# Fitting a nanobody to UmoC

The target is UmoC: MKELLLTTLCLLSLPAIAMTEKAEQETANALVSGDYQQLRNVAYGMETGSFGHDHNPIAACALRRVILLVNSDKVDMTDFNNEAIACRKIEVTDNQQAWETAFTIAKSISATKKK

The starting nanobody, numbered sequentially like the target: EVQLVESGGGLVQPGGSLRLSCAASGRTFLPIFEAWYRQAPGKGRELVAGIMINGGTEYADSVKGRFTISRDNAKNTLYLQMNSLRPEDTAVYYCVAEYLRSGSSGSNRGGPVAYWGQGTLVTVSS

Backbone model:
Amino acid sequence: MKELLLTTLCLLSLPAIAMTEKAEQETANALVSGDYQQLRNVAYGMETGSFGHDHNPIAACALRRVILLVNSDKVDMTDFNNEAIACRKIEVTDNQQAWETAFTIAKSISATKKK
Amino acid sequence: EVQLVESGGGLVQPGGSLRLSCAASGRTFLPIFEAWYRQAPGKGRELVAGIMINGGTEYADSVKGRFTISRDNAKNTLYLQMNSLRPEDTAVYYCVAEYLRSGSSGSNRGGPVAYWGQGTLVTVSS
């Protein structure tokens, strides 16, 4: 009867969010501006958990899609490859969330560029 | 972690006005999307009004011209001004904010996180 005493105590979520204030500001700036290079920098930071960003692969995938949607005059083969790489790192069941997030951000950016 | 608290609900006569508030607390920065949803008894939640990080807004057709969503960034507070209230506006109103960061305590995958308030009841009735 003691044979199946399972430890189930890996309730640990990720550590408390360690995203730096600088990374938070860079993210807000990129989302407001829609700037090609700012979006790429934030997407990389979220994909890798570097430059003060939390590791956030779903958001990284979403931002790579935003880059394709709102910066069509600047994107090249590298940007399409970066989207494929980032979005391969998320579960298939999370793909819808990544698209919905990308469309929300892209719509917001397009609204500020409207004349 | 972000906590959202709605206030300003209550009983009001048809034609009246209410202003809902949603105060965000905790470690916050600008959300990518904020919105008010409502749920009438026996119905699903429906979008009432949304506001994007860049200030773009959207409204359900049933509230256009009567309701106004706004945000006070200094107070980290979302508002819904509801004018010309009708009995069919009776519902529990929820605020939601979606942030582009990993969730704190329930997600190990990373990704955008949406936080929901507990709701505030609006009753429009004689």

Every structure and change in binding here comes from computation, not experiment.

## CDR2 and the helix around target Ser108

Problem: The binder's Met52 rests against target Lys107 and Ser108. What happens on mutating methionine 52 to tyrosine?

Solution: The modelled interface improves, and this variant becomes the reference. Tyr52 keeps both contacts and adds target Thr104, probably because its broad ring covers more of the helix. Binder Ile32 also reaches target Thr104, and binder Ile53 meets target Ala28.

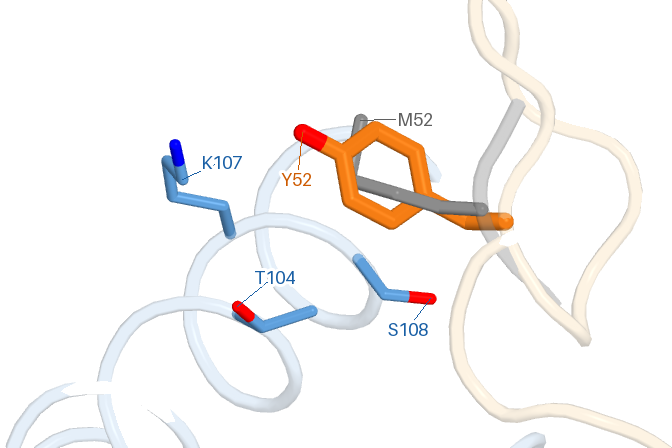
Methionine 52 (gray) to tyrosine (orange), with target Thr104, Lys107 and Ser108 in blue. Only one of the repeated predictions is pictured each time, with dashes for its possible hydrogen bonds; the text goes by what most predictions agree on, which may be fewer bonds.

Problem: Binder Gly55 makes no lasting contact with UmoC. What does glycine 55 to isoleucine do?

Solution: Predicted binding is much weaker, and the nanobody cannot be placed reliably. The loop may need glycine's small size or backbone freedom.

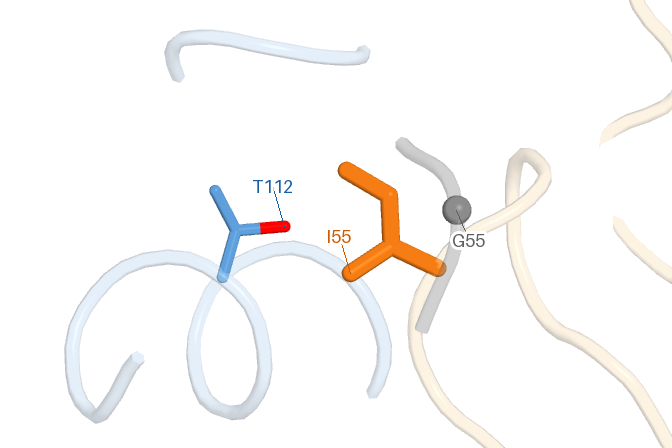
Glycine 55 to isoleucine, near target Thr112.

## The hydrophobic center and its neighbors

Problem: Binder Leu100 touches target Leu31, Met46, Ala59 and Leu63. Binder Pro112 lies against target Ile58, Gln97 and Thr101, with a backbone hydrogen bond to Gln97. How do leucine 100 to glutamine and proline 112 to tyrosine fare together?

Solution: The variant is far less likely to bind, by the model. No convincing complex emerges. A polar amide among hydrophobic residues could be responsible, as could a bulky ring replacing proline.

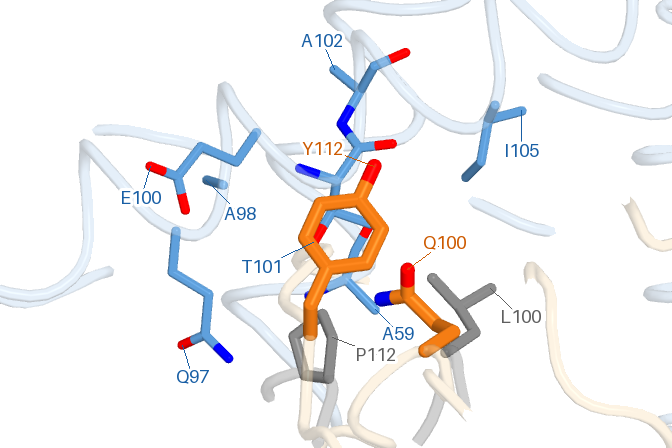
Leucine 100 to glutamine and proline 112 to tyrosine, overlaid on the reference pose near target Ala59, Gln97 and Thr101.

Problem: Binder Ile32, in CDR1, sits against target Thr104 and Ile105. What follows from isoleucine 32 to threonine?

Solution: Predicted binding is reduced. Thr32 only grazes target Leu31, and binder Leu100 loses target Leu63. Salt bridges from binder Glu58 and Arg101 to target Lys107 and Glu24, respectively, apparently cannot replace the lost hydrophobic packing.

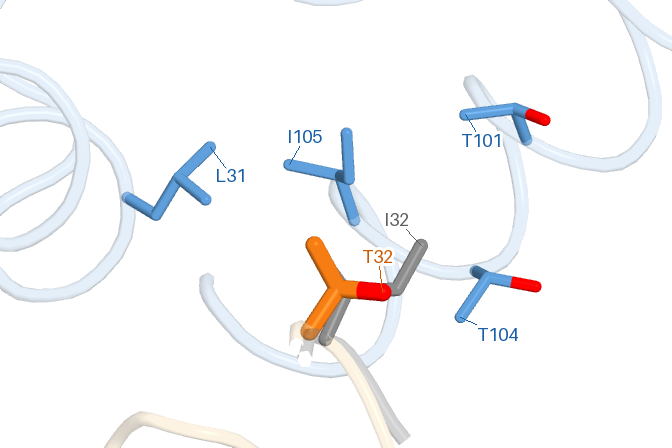
Isoleucine 32 to threonine, among target Leu31, Thr101, Thr104 and Ile105.

Problem: The reference still has Ile32 against target Thr104 and Ile105. What about isoleucine 32 to glutamate?

Solution: The modelled interface deteriorates sharply, leaving no dependable pose. Burying a charge beside target Ile105 probably costs too much, since the carboxylate must shed its water.

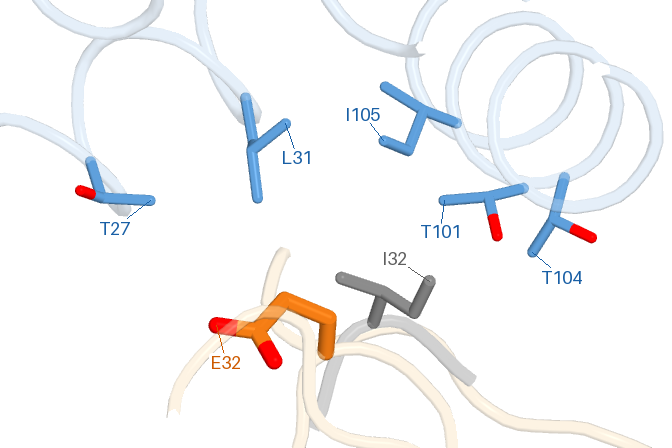
Isoleucine 32 to glutamate, with target Thr27, Leu31, Thr104 and Ile105.

Problem: Binder Gly110 shares a backbone-to-backbone hydrogen bond with target Ile58. What if glycine 110 to tyrosine accompanies isoleucine 32 to asparagine, at the contact with target Thr104 and Ile105?

Solution: This is a much poorer predicted binder, and its placement is uncertain. A polar residue at binder position 32 is a plausible cause, though replacing the glycine may also contribute.

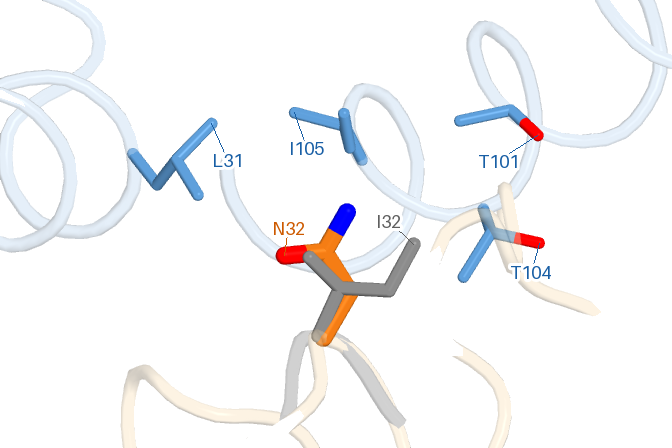
Isoleucine 32 to asparagine, overlaid on the reference pose beside target Leu31, Thr104 and Ile105.

Problem: Binder Tyr52 covers target Thr104, Lys107 and Ser108. How does tyrosine 52 to glutamate compare?

Solution: Predicted binding is greatly reduced, with no trustworthy arrangement of the chains. Glutamate could in principle pair with the target's lysine, but the packing that tyrosine or methionine supplies seems to matter more.

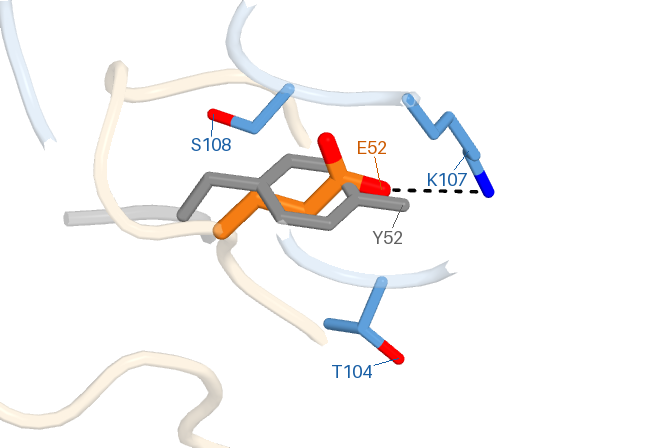
Tyrosine 52 to glutamate, facing target Thr104, Lys107 and Ser108.

## The CDR3 and CDR1 surfaces

Problem: Binder Gly111 hydrogen-bonds through its backbone to target Asn56. What is the effect of glycine 111 to isoleucine?

Solution: Predicted binding is weaker. Ile111 touches target Ile58, but the hydrogen bond disappears, and binder Leu100 and Pro112 lose target Leu63 and Ile58, respectively. The added bulk probably shifts CDR3.

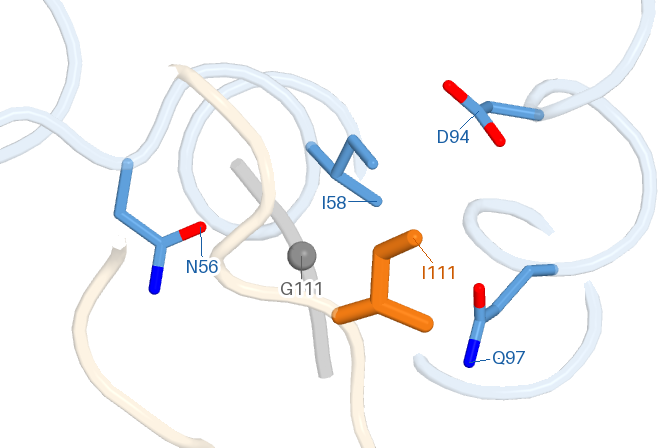
Glycine 111 to isoleucine, with target Asn56, Ile58, Asp94 and Gln97.

Problem: Binder Tyr99 has no consistent partner on UmoC. Does tyrosine 99 to arginine matter?

Solution: By the model, the variant is much less likely to bind. It has no well-defined pose, and target contacts do not explain why. The tyrosine may support the shape of CDR3.

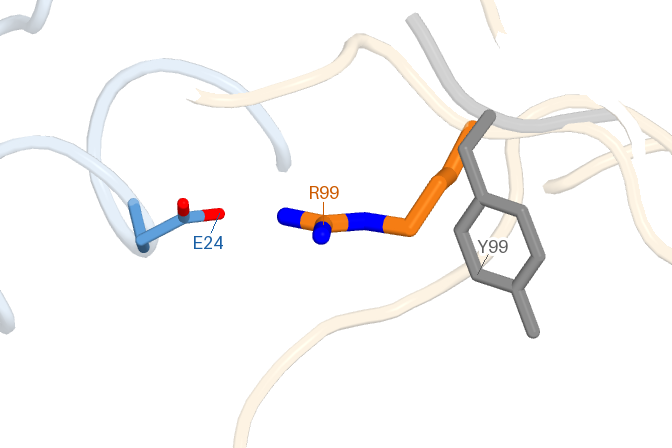
Tyrosine 99 to arginine, with target Glu24.

Problem: Binder Leu30 lacks a stable target contact, while binder Pro112 meets target Ile58, Gln97 and Thr101. What comes of leucine 30 to serine with proline 112 to glutamine?

Solution: Predicted binding is essentially unchanged, so the reference stays. Ser30 remains unengaged, while Gln112 keeps the backbone bond to target Gln97 and the contact with Thr101. Binder Arg27 loses target Met19 and Glu24, and binder Tyr52 loses target Thr104. Proline itself appears dispensable.

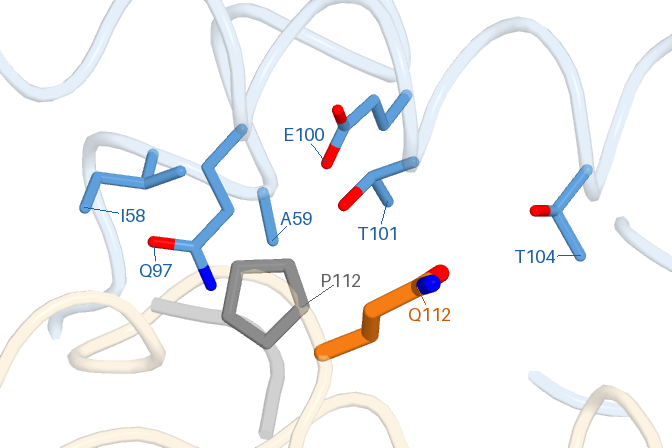
Proline 112 to glutamine, near target Ile58, Gln97 and Thr101.

Problem: Back where binder Ile32 meets target Thr104 and Ile105, how does isoleucine 32 to aspartate fare?

Solution: The result is a far poorer predicted binder that the model cannot position with confidence. As with glutamate, a charge in hydrophobic surroundings is the likely cause.

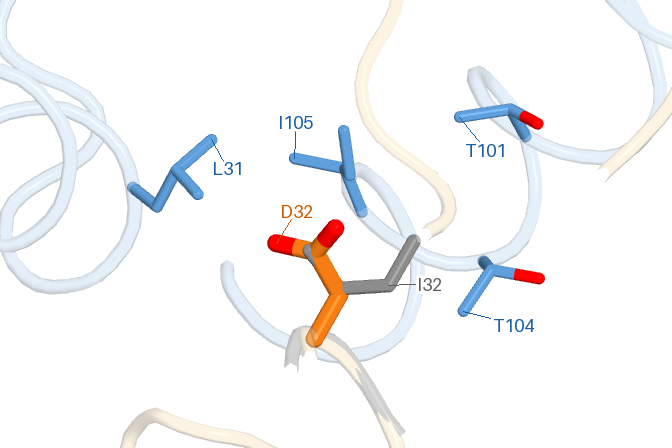
Isoleucine 32 to aspartate, overlaid on the reference pose among target Leu31, Thr104 and Ile105.

Problem: Binder Ile32 and Pro112 touch the same target helix, at Thr104 and Ile105 and at Gln97 and Thr101, respectively. What happens with isoleucine 32 to leucine plus proline 112 to serine?

Solution: Predicted binding is stronger, and both mutations enter the reference. Leu32 preserves the packing. Ser112 hydrogen-bonds through its backbone to target Gln97 and Thr101, and through its hydroxyl to Thr101.

Elsewhere, binder Leu30 gains target Thr27 and Ala28, and binder Glu98 bonds to target Thr104. Binder Tyr52 leaves that threonine, and binder Arg27 loses target Met19 and Glu24. Serine's hydroxyl and backbone NH, both absent from proline, may help, but neither mutation is tested alone.

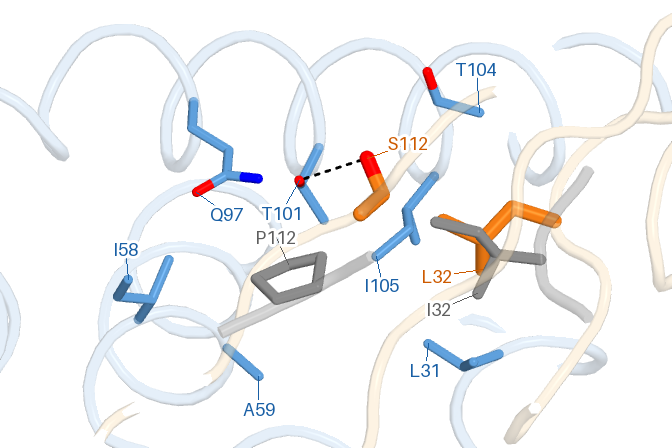
Proline 112 to serine and isoleucine 32 to leucine, with target Gln97, Thr101, Thr104 and Ile105.

Problem: Binder Phe29 now leans on target Met19 and Glu24, while binder Gly111 just brushes target Asn56, Ile58, Ala59, Gln97 and Thr101. What do phenylalanine 29 to tryptophan and glycine 111 to tryptophan do together?

Solution: The modelled interface deteriorates badly. Trp29 adds target Thr27, and Trp111 reaches target Ala59, Ala62, Leu63, Thr101 and Ile105. However, binder Glu98 loses target Thr104, and binder Ser112 loses its backbone bond to target Thr101. Bulk at 111 may again displace CDR3, although Trp29 could share the blame.

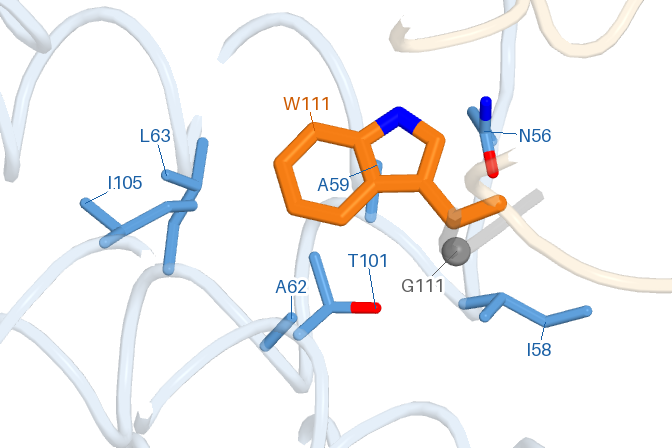
Glycine 111 to tryptophan, among target Ala59, Ala62, Leu63, Thr101 and Ile105.

## CDR2 and the interface rim

Problem: Binder Ile53 contacts target Leu31. What does isoleucine 53 to leucine change?

Solution: This variant is a better predicted binder and becomes the reference. Leu53 touches both target Leu31 and Val32, and its backbone bonds to target Ser108. Binder Asn54 trades a hydrogen bond to target Thr112 for one to the backbone of target Ala111. Branching farther from the backbone may let the loop settle more snugly.

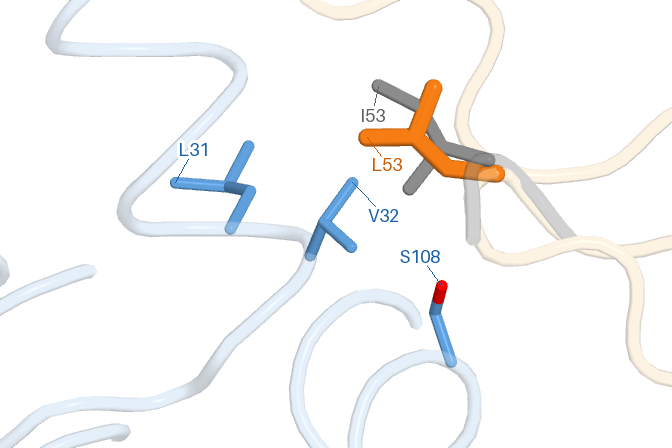
Isoleucine 53 to leucine, beside target Leu31, Val32 and Ser108.

Problem: Binder Tyr52 now spans target Lys107, Ser108 and Ala111, and binder Ser104 bonds to target Asp54 through both backbone and side chain. What follows from tyrosine 52 to isoleucine with serine 104 to lysine?

Solution: Predicted binding is far weaker. Ile52 retains only target Ser108, and Lys104 finds no lasting partner. Binder Leu53 and Asn54 lose hydrogen bonds to target Ser108, and Asn54 shifts from target Ala111 back to Thr112. Losing either the ring or the serine's bonds could explain the drop.

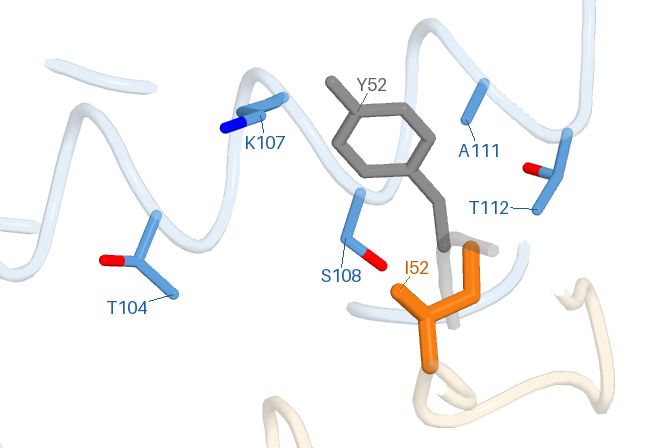
Tyrosine 52 to isoleucine, with target Lys107, Ser108, Ala111 and Thr112.

## The whole interface

The best design combines isoleucine 32 to leucine, methionine 52 to tyrosine, isoleucine 53 to leucine and proline 112 to serine. It is a far better predicted binder than the start, with moderate confidence in its modelled interface.

Its sequence: EVQLVESGGGLVQPGGSLRLSCAASGRTFLPLFEAWYRQAPGKGRELVAGIYLNGGTEYADSVKGRFTISRDNAKNTLYLQMNSLRPEDTAVYYCVAEYLRSGSSGSNRGGSVAYWGQGTLVTVSS

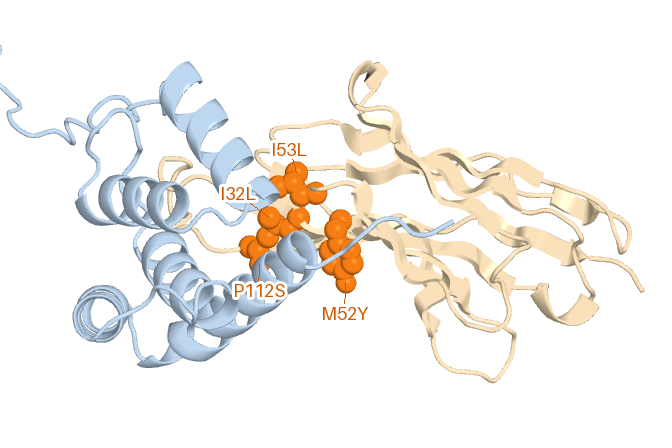
The final complex, with UmoC pale blue, the nanobody pale orange and the mutated side chains as orange spheres.

Against UmoC, the predictions favor hydrophobic packing on the helices, supported by hydrogen bonds. Binder position 32 suits leucine or isoleucine against target Thr104 and Ile105. Position 52 does best with tyrosine along target Lys107 and Ser108, and position 53 with leucine against target Leu31 and Val32. Binder Phe29 and Leu30 extend the packing around target Thr27.

The favored design also hydrogen-bonds binder Ser112 to target Gln97 and Thr101, binder Glu98 to target Thr104, and binder Asn54 to the target backbone at Ser108 and Ala111. Binder Arg101, Gly103 and Ser104 hold the target loop at Asp54 and Asn56, while binder Arg109 pairs with target Asp94. Their individual contributions remain untested.

The predictions argue against polar or charged residues at binder position 32, glutamate at 52, and bulk at Gly55 or Gly111. They favor keeping binder Tyr99 and, less certainly, Leu100. Even a residue with little target contact may be what lets its neighbors fit.